Q: How does a binder cover a greasy patch of phenylalanines and leucines while accommodating the arginines and asparagines beside it? That is the problem this Lactobacillaceae histidine phosphatase family protein poses for a 63-residue minibinder.

Target: MIHFYLVRHGQTRLNRSRRLQGTTNSPLTKKGIRMAKRLGKELENIRFEAVYTSDLQRTQETARYILAENKQGYPPIYSDPDLRELSFGKFEEANNFTMVPTALRTLGLRKILRAFANEEHVSELTELFRTMDGEEEIETSVHLEQRFTRALKTIACEYEGKDCNILIVTHGLILSNFLESLNGDVPLFLVDNSRASRVDYADGKFEIIYINQLKQEENRA

Starting binder: MNLTDENIEEIAEEFKEAYMYRGKNYTIEDIVDEILERHKDKPTKVTREDVVAVMFNVAFVFR

Co-folded model of the target and the binder:
């Protein structure tokens, strides 16, 4: 059985300045570094067989800060581009407050509010960006889910027949979209920077164990 | 945008809390209307567009 520990990277400068950050990278903030180290201490007694990041620097930096606090060793770190965030296309680095007038004119308020109300709100909000992009560059929420799933399954094949822990450091929207695809009860803000979700994998099936864990929830029923 | 960082954080927290109770009897539009009502007498004018911008910020930037 593979125990995936799924982590969103630490807060970045683009996150702090309220700008969309897909494939565009920015460095971790001091707060982002501090929270990554705190998560590393919470995970300090977990032996990871390997660590996988996206090929974007913010995930690699976060992984290094997490592992620096680990008492069980410093496992190999690999990069996988299938773990990278949605590209927001022409909306990369856009400020939310400058983008919203365009969204209101293009989509209308009713369509935006319906996406927030939907049970698959992560998927629906992703599709709003595709509609505003004219479906030219931004990938579908289905393709986003499929490449993340493929990455995790490929990793699981490397450790077939082992019972081990794998750390995955990835991004907010792709992780939330994946968890939603597993019928996880995913609130709009589920995946905080530098918090862990756990998904177990065996026999072609994923099982959500916990999402965005708080310390009290470590004492599972 | 005319909102201060403090206004943005306040609206974000109000939205996040209210969103947990959304459903057929408590719509996203109801949440937006409640936020506007809470801010109507404050020095900084908050528009519906401002609340929607904070909702996007909560959905995509803080994540």

A: It has to balance burying nonpolar surface against stripping water from polar groups. Every structure and binding effect here is a computed estimate, plausible but unmeasured.

Q: How does the binder mutant p.Phe56Tyr compare with the start?

A: Its predicted affinity falls short. Phe56 rests against target Val100, Ile112 and Phe129, while the mutant cannot be placed reliably. Burying a hydroxyl there may be costly.

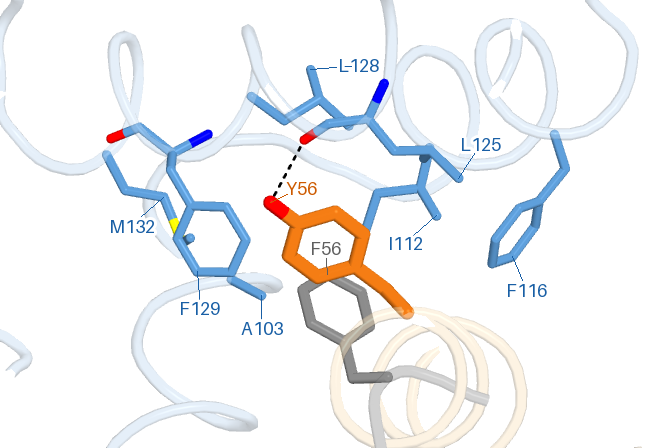
Binder p.Phe56Tyr, old side chain gray and new orange, with target Ile112, Phe116 and Phe129 in blue. Dashes in these pictures mark polar contacts in a single prediction; the text counts only contacts that most of the models share.

Q: Rate p.Leu3Ser, p.Arg22Asn and p.Val61Leu together: helpful, harmful or neutral?

A: Very harmful, as modelled. Val61 meets target Arg18, Arg19 and Leu20, while binder Leu3 and Arg22 make little contact. The mutant's placement is uncertain, leaving the cause open.

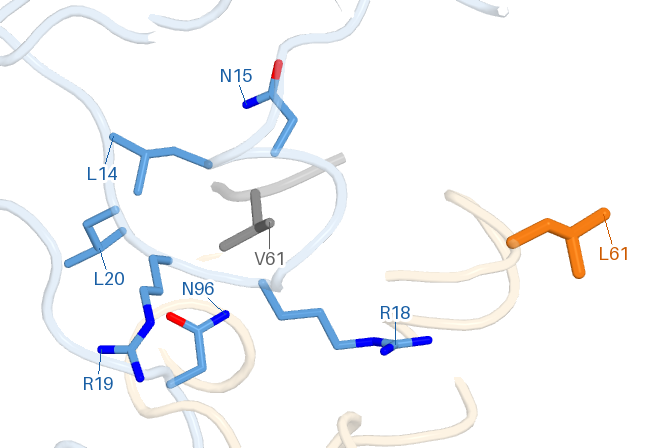
Binder p.Val61Leu, overlaid on the earlier pose, with target Arg18, Arg19 and Leu20.

Q: What should p.Glu29Ile, p.Phe60Asp and p.Phe62Gln do to binding?

A: Probably weaken it greatly; no dependable complex is predicted. Phe60 sits among target Leu20, Phe88, Leu125, Phe129 and Leu173, presumably a poor home for a carboxylate, though the other mutations may contribute.

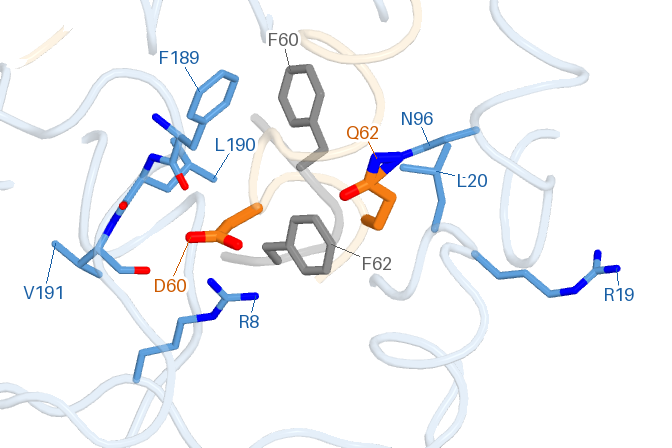
Binder p.Phe60Asp and p.Phe62Gln with target Arg8, Leu20 and Phe189.

Q: Would p.Val61Asn disrupt binding?

A: No, it enhances predicted binding and becomes the running best. Valine's packing against target Arg18, Arg19 and Leu20 gives way to light contact with Arg8 and Asn15. A small amide may suit this polar edge.

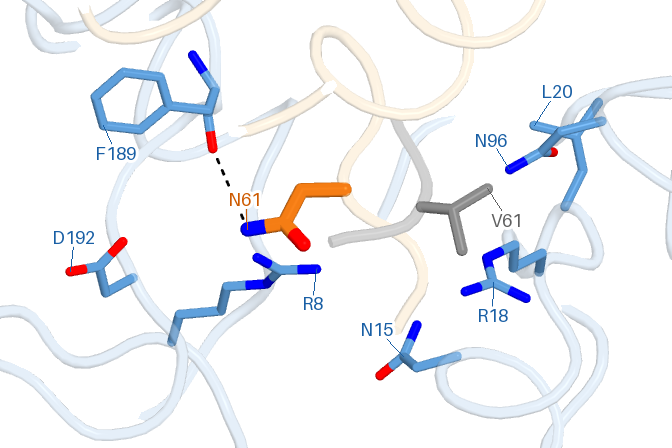
Binder p.Val61Asn with target Arg8, Asn15 and Arg18.

Q: Suppose p.Met20Leu, p.Ile28Met, p.Val54Thr and p.Asn57Asp are added. Is the binder poorer?

A: No, it is predicted to be better, and all four stay. Asp57 keeps the hydrogen bond to target Asn96 and adds a salt bridge to Arg18, a plausible but unisolated cause. Met28 retains isoleucine's partners, Thr54 eases off target Phe97, and binder position 20 stays off the interface.

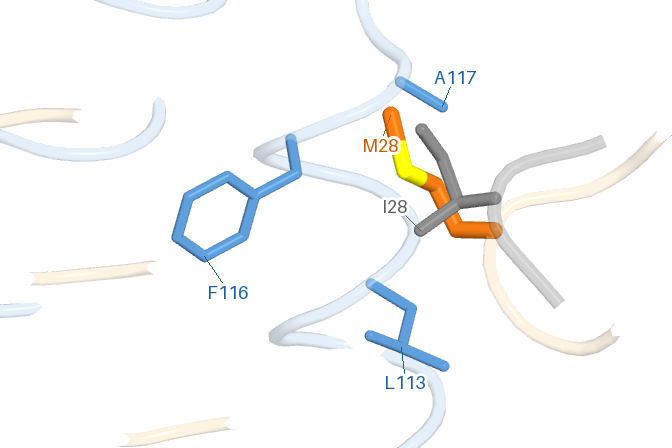
Binder p.Ile28Met with target Leu113, Phe116 and Ala117.

Q: Report the expected outcome of p.Lys16Ala, p.Glu49Asp and p.Phe60Tyr.

A: Likely much impaired. Tyr60 loses target Phe88 and a backbone hydrogen bond to Arg8, settling against Leu125, Phe129 and Leu173, whose side chains cannot satisfy its hydroxyl. Asp49 also loses target Pro101 and Ala16 gains target Phe189, so blame is uncertain.

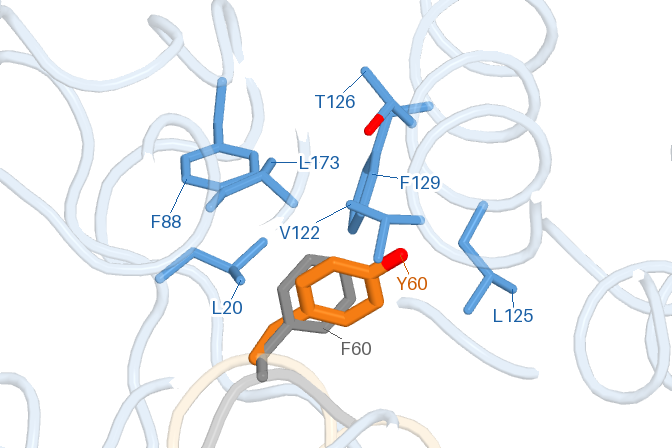
Binder p.Phe60Tyr with target Phe88, Leu125, Phe129 and Leu173.

Q: How does the mutant with p.Met28Phe, p.Glu29Ala and p.Phe62Val compare with the running best?

A: It falls far short in predicted affinity. Binder positions 28 and 29 largely release target Leu113, and Val62 gives up phenylalanine's packing around target Arg18. Either loss could matter.

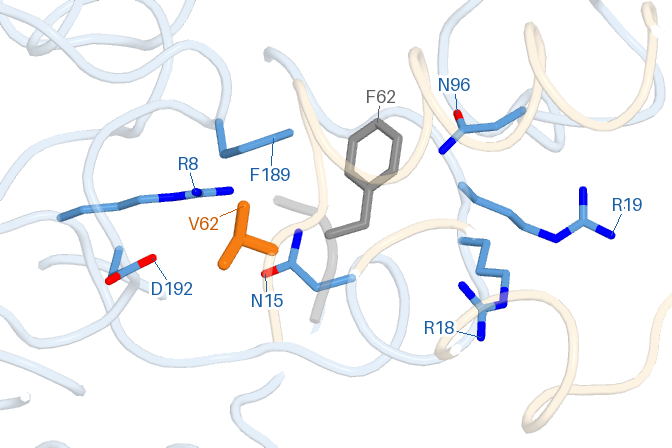
Binder p.Phe62Val with target Arg8, Asn15 and Arg18.

Q: Do p.Ile8Leu, p.Leu20Phe and p.Asp57Asn help, hurt or neither?

A: They hurt badly in the prediction. Asn57 loses the salt bridge to target Arg18 and the hydrogen bond to Asn96. Leu8 leaves target Arg18 and Phe97, while binder position 20 still has no steady partner. This suggests that holding the arginine matters.

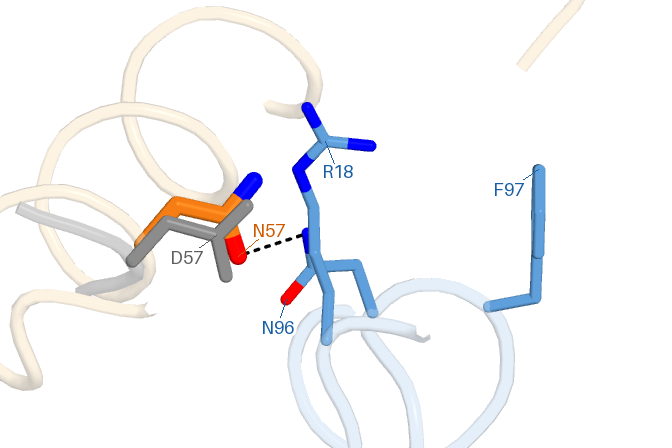
Binder p.Asp57Asn with target Arg18, Asn96 and Phe97.

Q: What would you expect from p.Glu49Asp, p.Ala53Arg and p.Phe56Leu?

A: Much weaker predicted binding. The binder shifts, and Asp49 only skims the target. Phe56 spans target Asn96, Met99, Val100, Ile112, Phe116 and Phe129, whereas Leu56 keeps only Val100, as does binder Arg53. Leucine may underfill the pocket, and arginine may crowd alanine's spot.

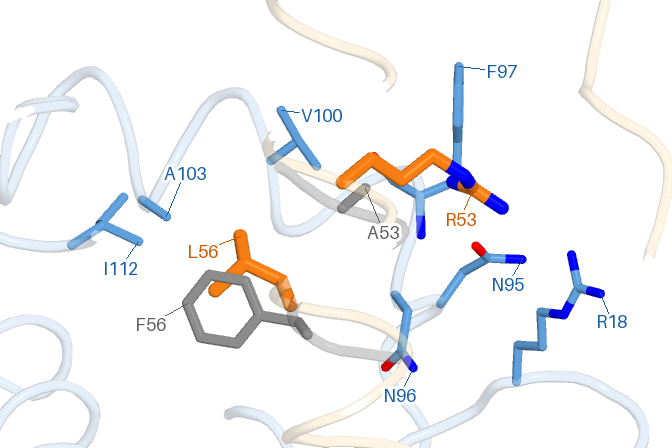
Binder p.Phe56Leu and p.Ala53Arg with target Phe97, Val100 and Ile112.

Q: Would p.Asp5Glu, p.Ala53Trp and p.Phe56Ile disrupt binding?

A: Yes, severely, as computed. Glu5 preserves the salt bridge to target Arg18, and Trp53 trades target Phe97 for Arg18. Ile56 merely grazes target Val100 and Phe116, again suggesting an underfilled pocket.

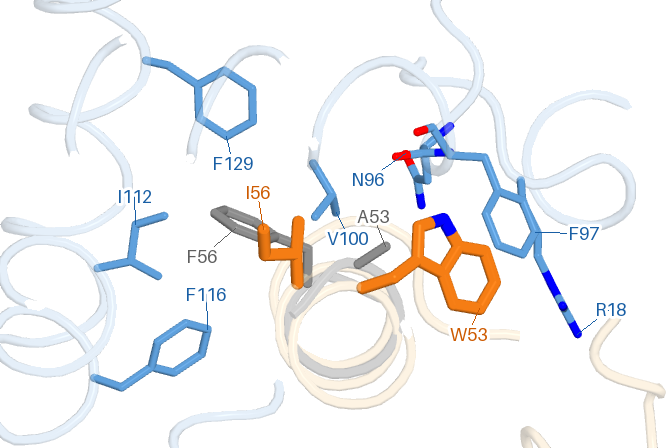
Binder p.Phe56Ile and p.Ala53Trp with target Arg18, Val100 and Phe116.

Q: With p.Met28Tyr, p.Ala53Pro and p.Arg63Met, is the binder poorer?

A: Yes, it is predicted to be far poorer, with no trustworthy placement. Ala53 lies within helix 3, against target Asn96, Phe97 and Val100. Proline could distort that helix, although its effect is not isolated.

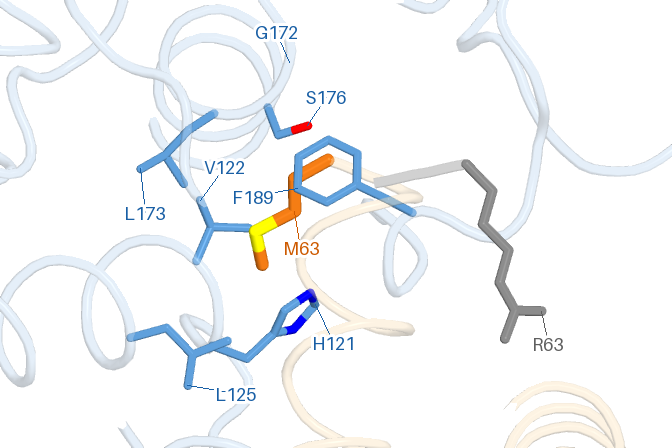
Binder p.Arg63Met, overlaid on the earlier pose, with target His121, Leu125 and Leu173.

Q: What is the expected outcome of p.Arg48Thr?

A: Likely comparable to the running best, so Arg48 stays. Threonine sits more snugly on target Leu109, but contacts elsewhere come and go without evident net benefit.

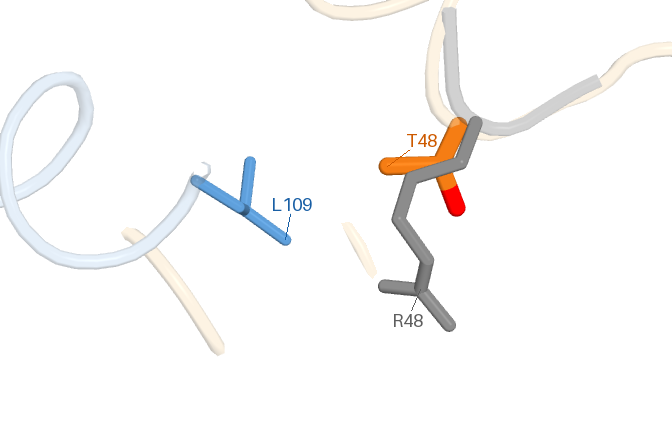
Binder p.Arg48Thr with target Leu109.

Q: How does the mutant with p.Glu14Gln, p.His39Asn and p.Glu49Ser compare?

A: It outperforms the running best in predicted affinity and replaces it. Binder positions 14 and 39 have no steady partners, and Ser49 loosens contact with target Pro101 and Leu104. Binder Tyr19 regains a hydrogen bond to target Phe116's backbone, but the mutated residues' own contacts do not explain the gain.

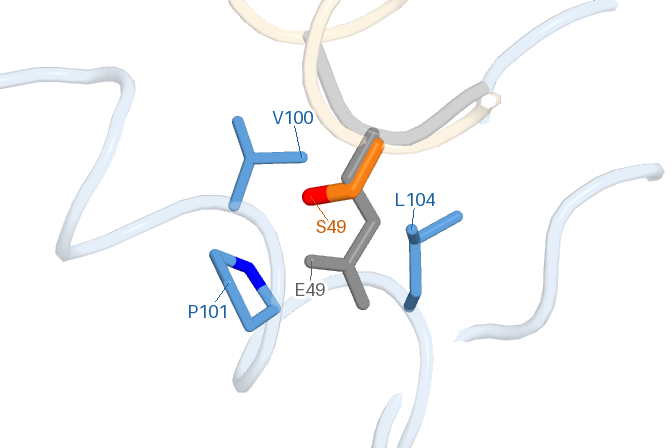
Binder p.Glu49Ser with target Val100, Pro101 and Leu104.

Q: Rate p.Met1Ser, p.Glu9Asp and p.Phe62Gly.

A: They help, as modelled, and are carried forward. Ser1 picks up target Phe97, and Asp9 keeps the salt bridge to target Arg18. Gly62 surrenders packing against target Asn15 and Arg18, so a ring there appears dispensable.

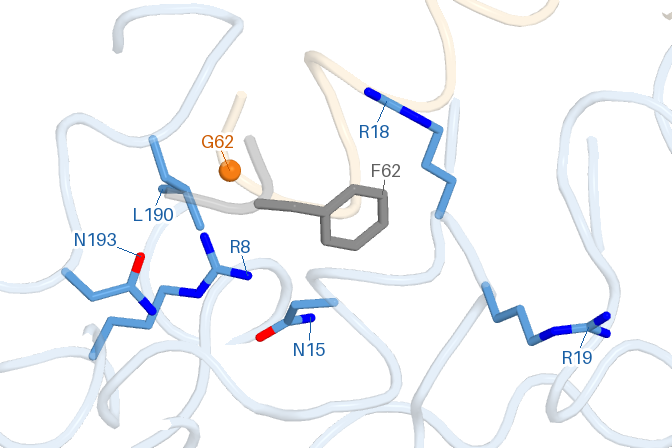
Binder p.Phe62Gly with target Arg8, Asn15 and Arg18.

Q: What should p.Lys16Glu, p.Tyr19Leu, p.Met28Thr and p.Arg63Gln do to binding?

A: They are expected to weaken it sharply. Glu16 loses target Phe189, Leu19 loses target Phe116, Thr28 loses target Leu113 and Ala117, and Gln63 drops a hydrogen bond to target Arg16's backbone. The damage may be cumulative.

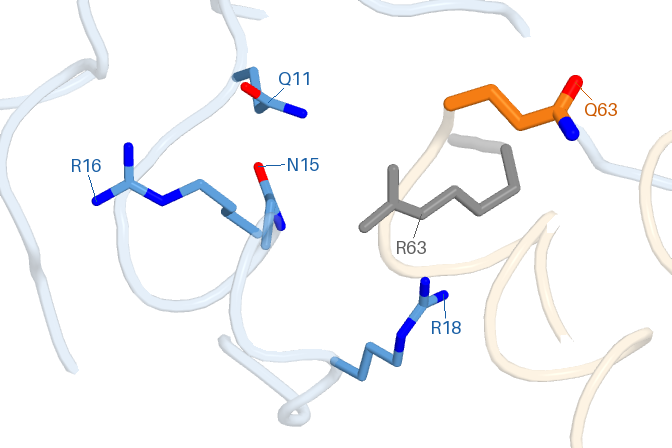
Binder p.Arg63Gln with target Arg16 and Arg18.

Q: Would p.Phe56Tyr, p.Asn61Tyr and p.Arg63Glu disrupt binding?

A: Yes, predicted binding suffers. Tyr56 keeps phenylalanine's partners, Tyr61 adds hydrogen bonds to target residues including Arg18 and Asn96, and Glu63 bonds to target Gln11 instead of Arg16. These contacts do not explain the decline, though burying polar groups may cost more than it returns.

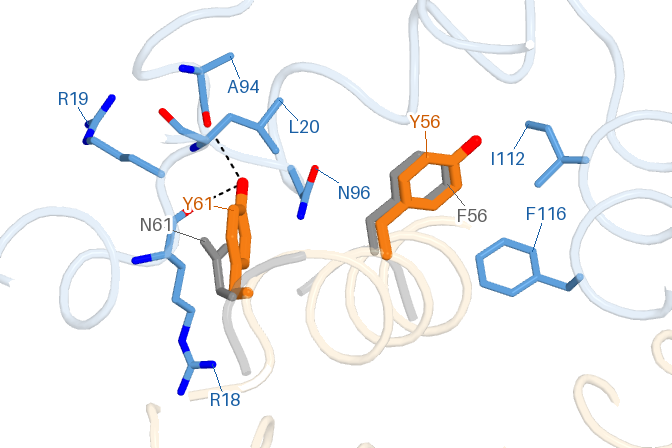
Binder p.Asn61Tyr and p.Phe56Tyr with target Arg18, Asn96 and Ile112.

Q: Suppose p.Ser49Pro, p.Val52Ala, p.Phe56Trp and p.Asn61Gln are present. Is the binder poorer?

A: Yes, much poorer by prediction. Trp56 reaches target Met132 but loses Asn96, Val100 and Phe116, and Ala52 withdraws from target Val100. Pro49 meets target Leu104 and Gln61 bonds to target Arg19's backbone, apparently without compensating.

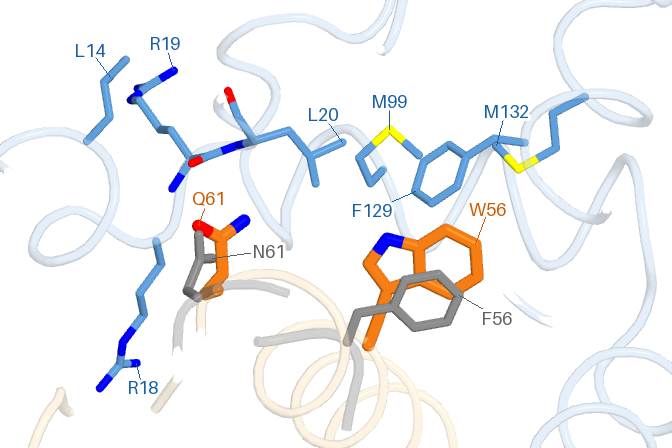
Binder p.Phe56Trp and p.Asn61Gln with target Arg19, Phe129 and Met132.

Q: Which design is best overall?

A: The one combining p.Met1Ser, p.Glu9Asp, p.Glu14Gln, p.Met20Leu, p.Ile28Met, p.His39Asn, p.Glu49Ser, p.Val54Thr, p.Asn57Asp, p.Val61Asn and p.Phe62Gly. It is predicted to bind far better than the start, with a confidently modelled interface.

Final binder: SNLTDENIDEIAEQFKEAYLYRGKNYTMEDIVDEILERNKDKPTKVTRSDVVATMFDVAFNGR

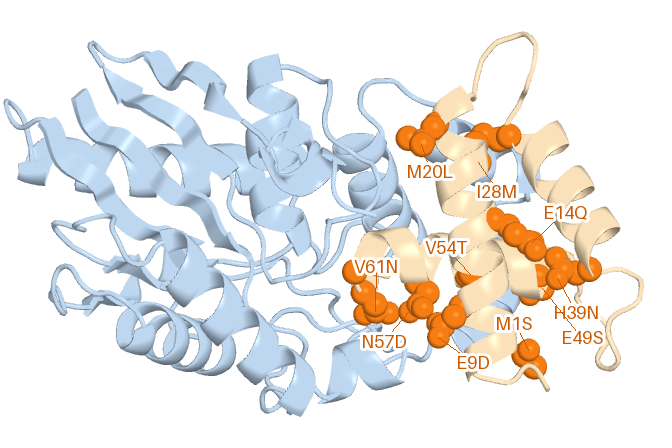
The final complex, target pale blue and binder pale orange, with side chains that differ from the start as orange spheres.

Q: What does this target want from a binder?

A: The predictions favor phenylalanines at binder positions 56 and 60, filling the nonpolar surface around target Phe129, with a small alanine at binder 53. Binder Phe15, Tyr19 and Met28 cover the patch around target Phe116. At the polar edge, they favor carboxylates at binder 5, 9 and 57 around target Arg18, with binder Ile8 packed alongside and a small amide at 61, the only gain traced to a single mutation.

They disfavor tyrosine at binder 56. Mutants with other replacements at 56, polar groups at 60, or bulk or proline at 53 also fare badly, although those warnings all come from combined mutations.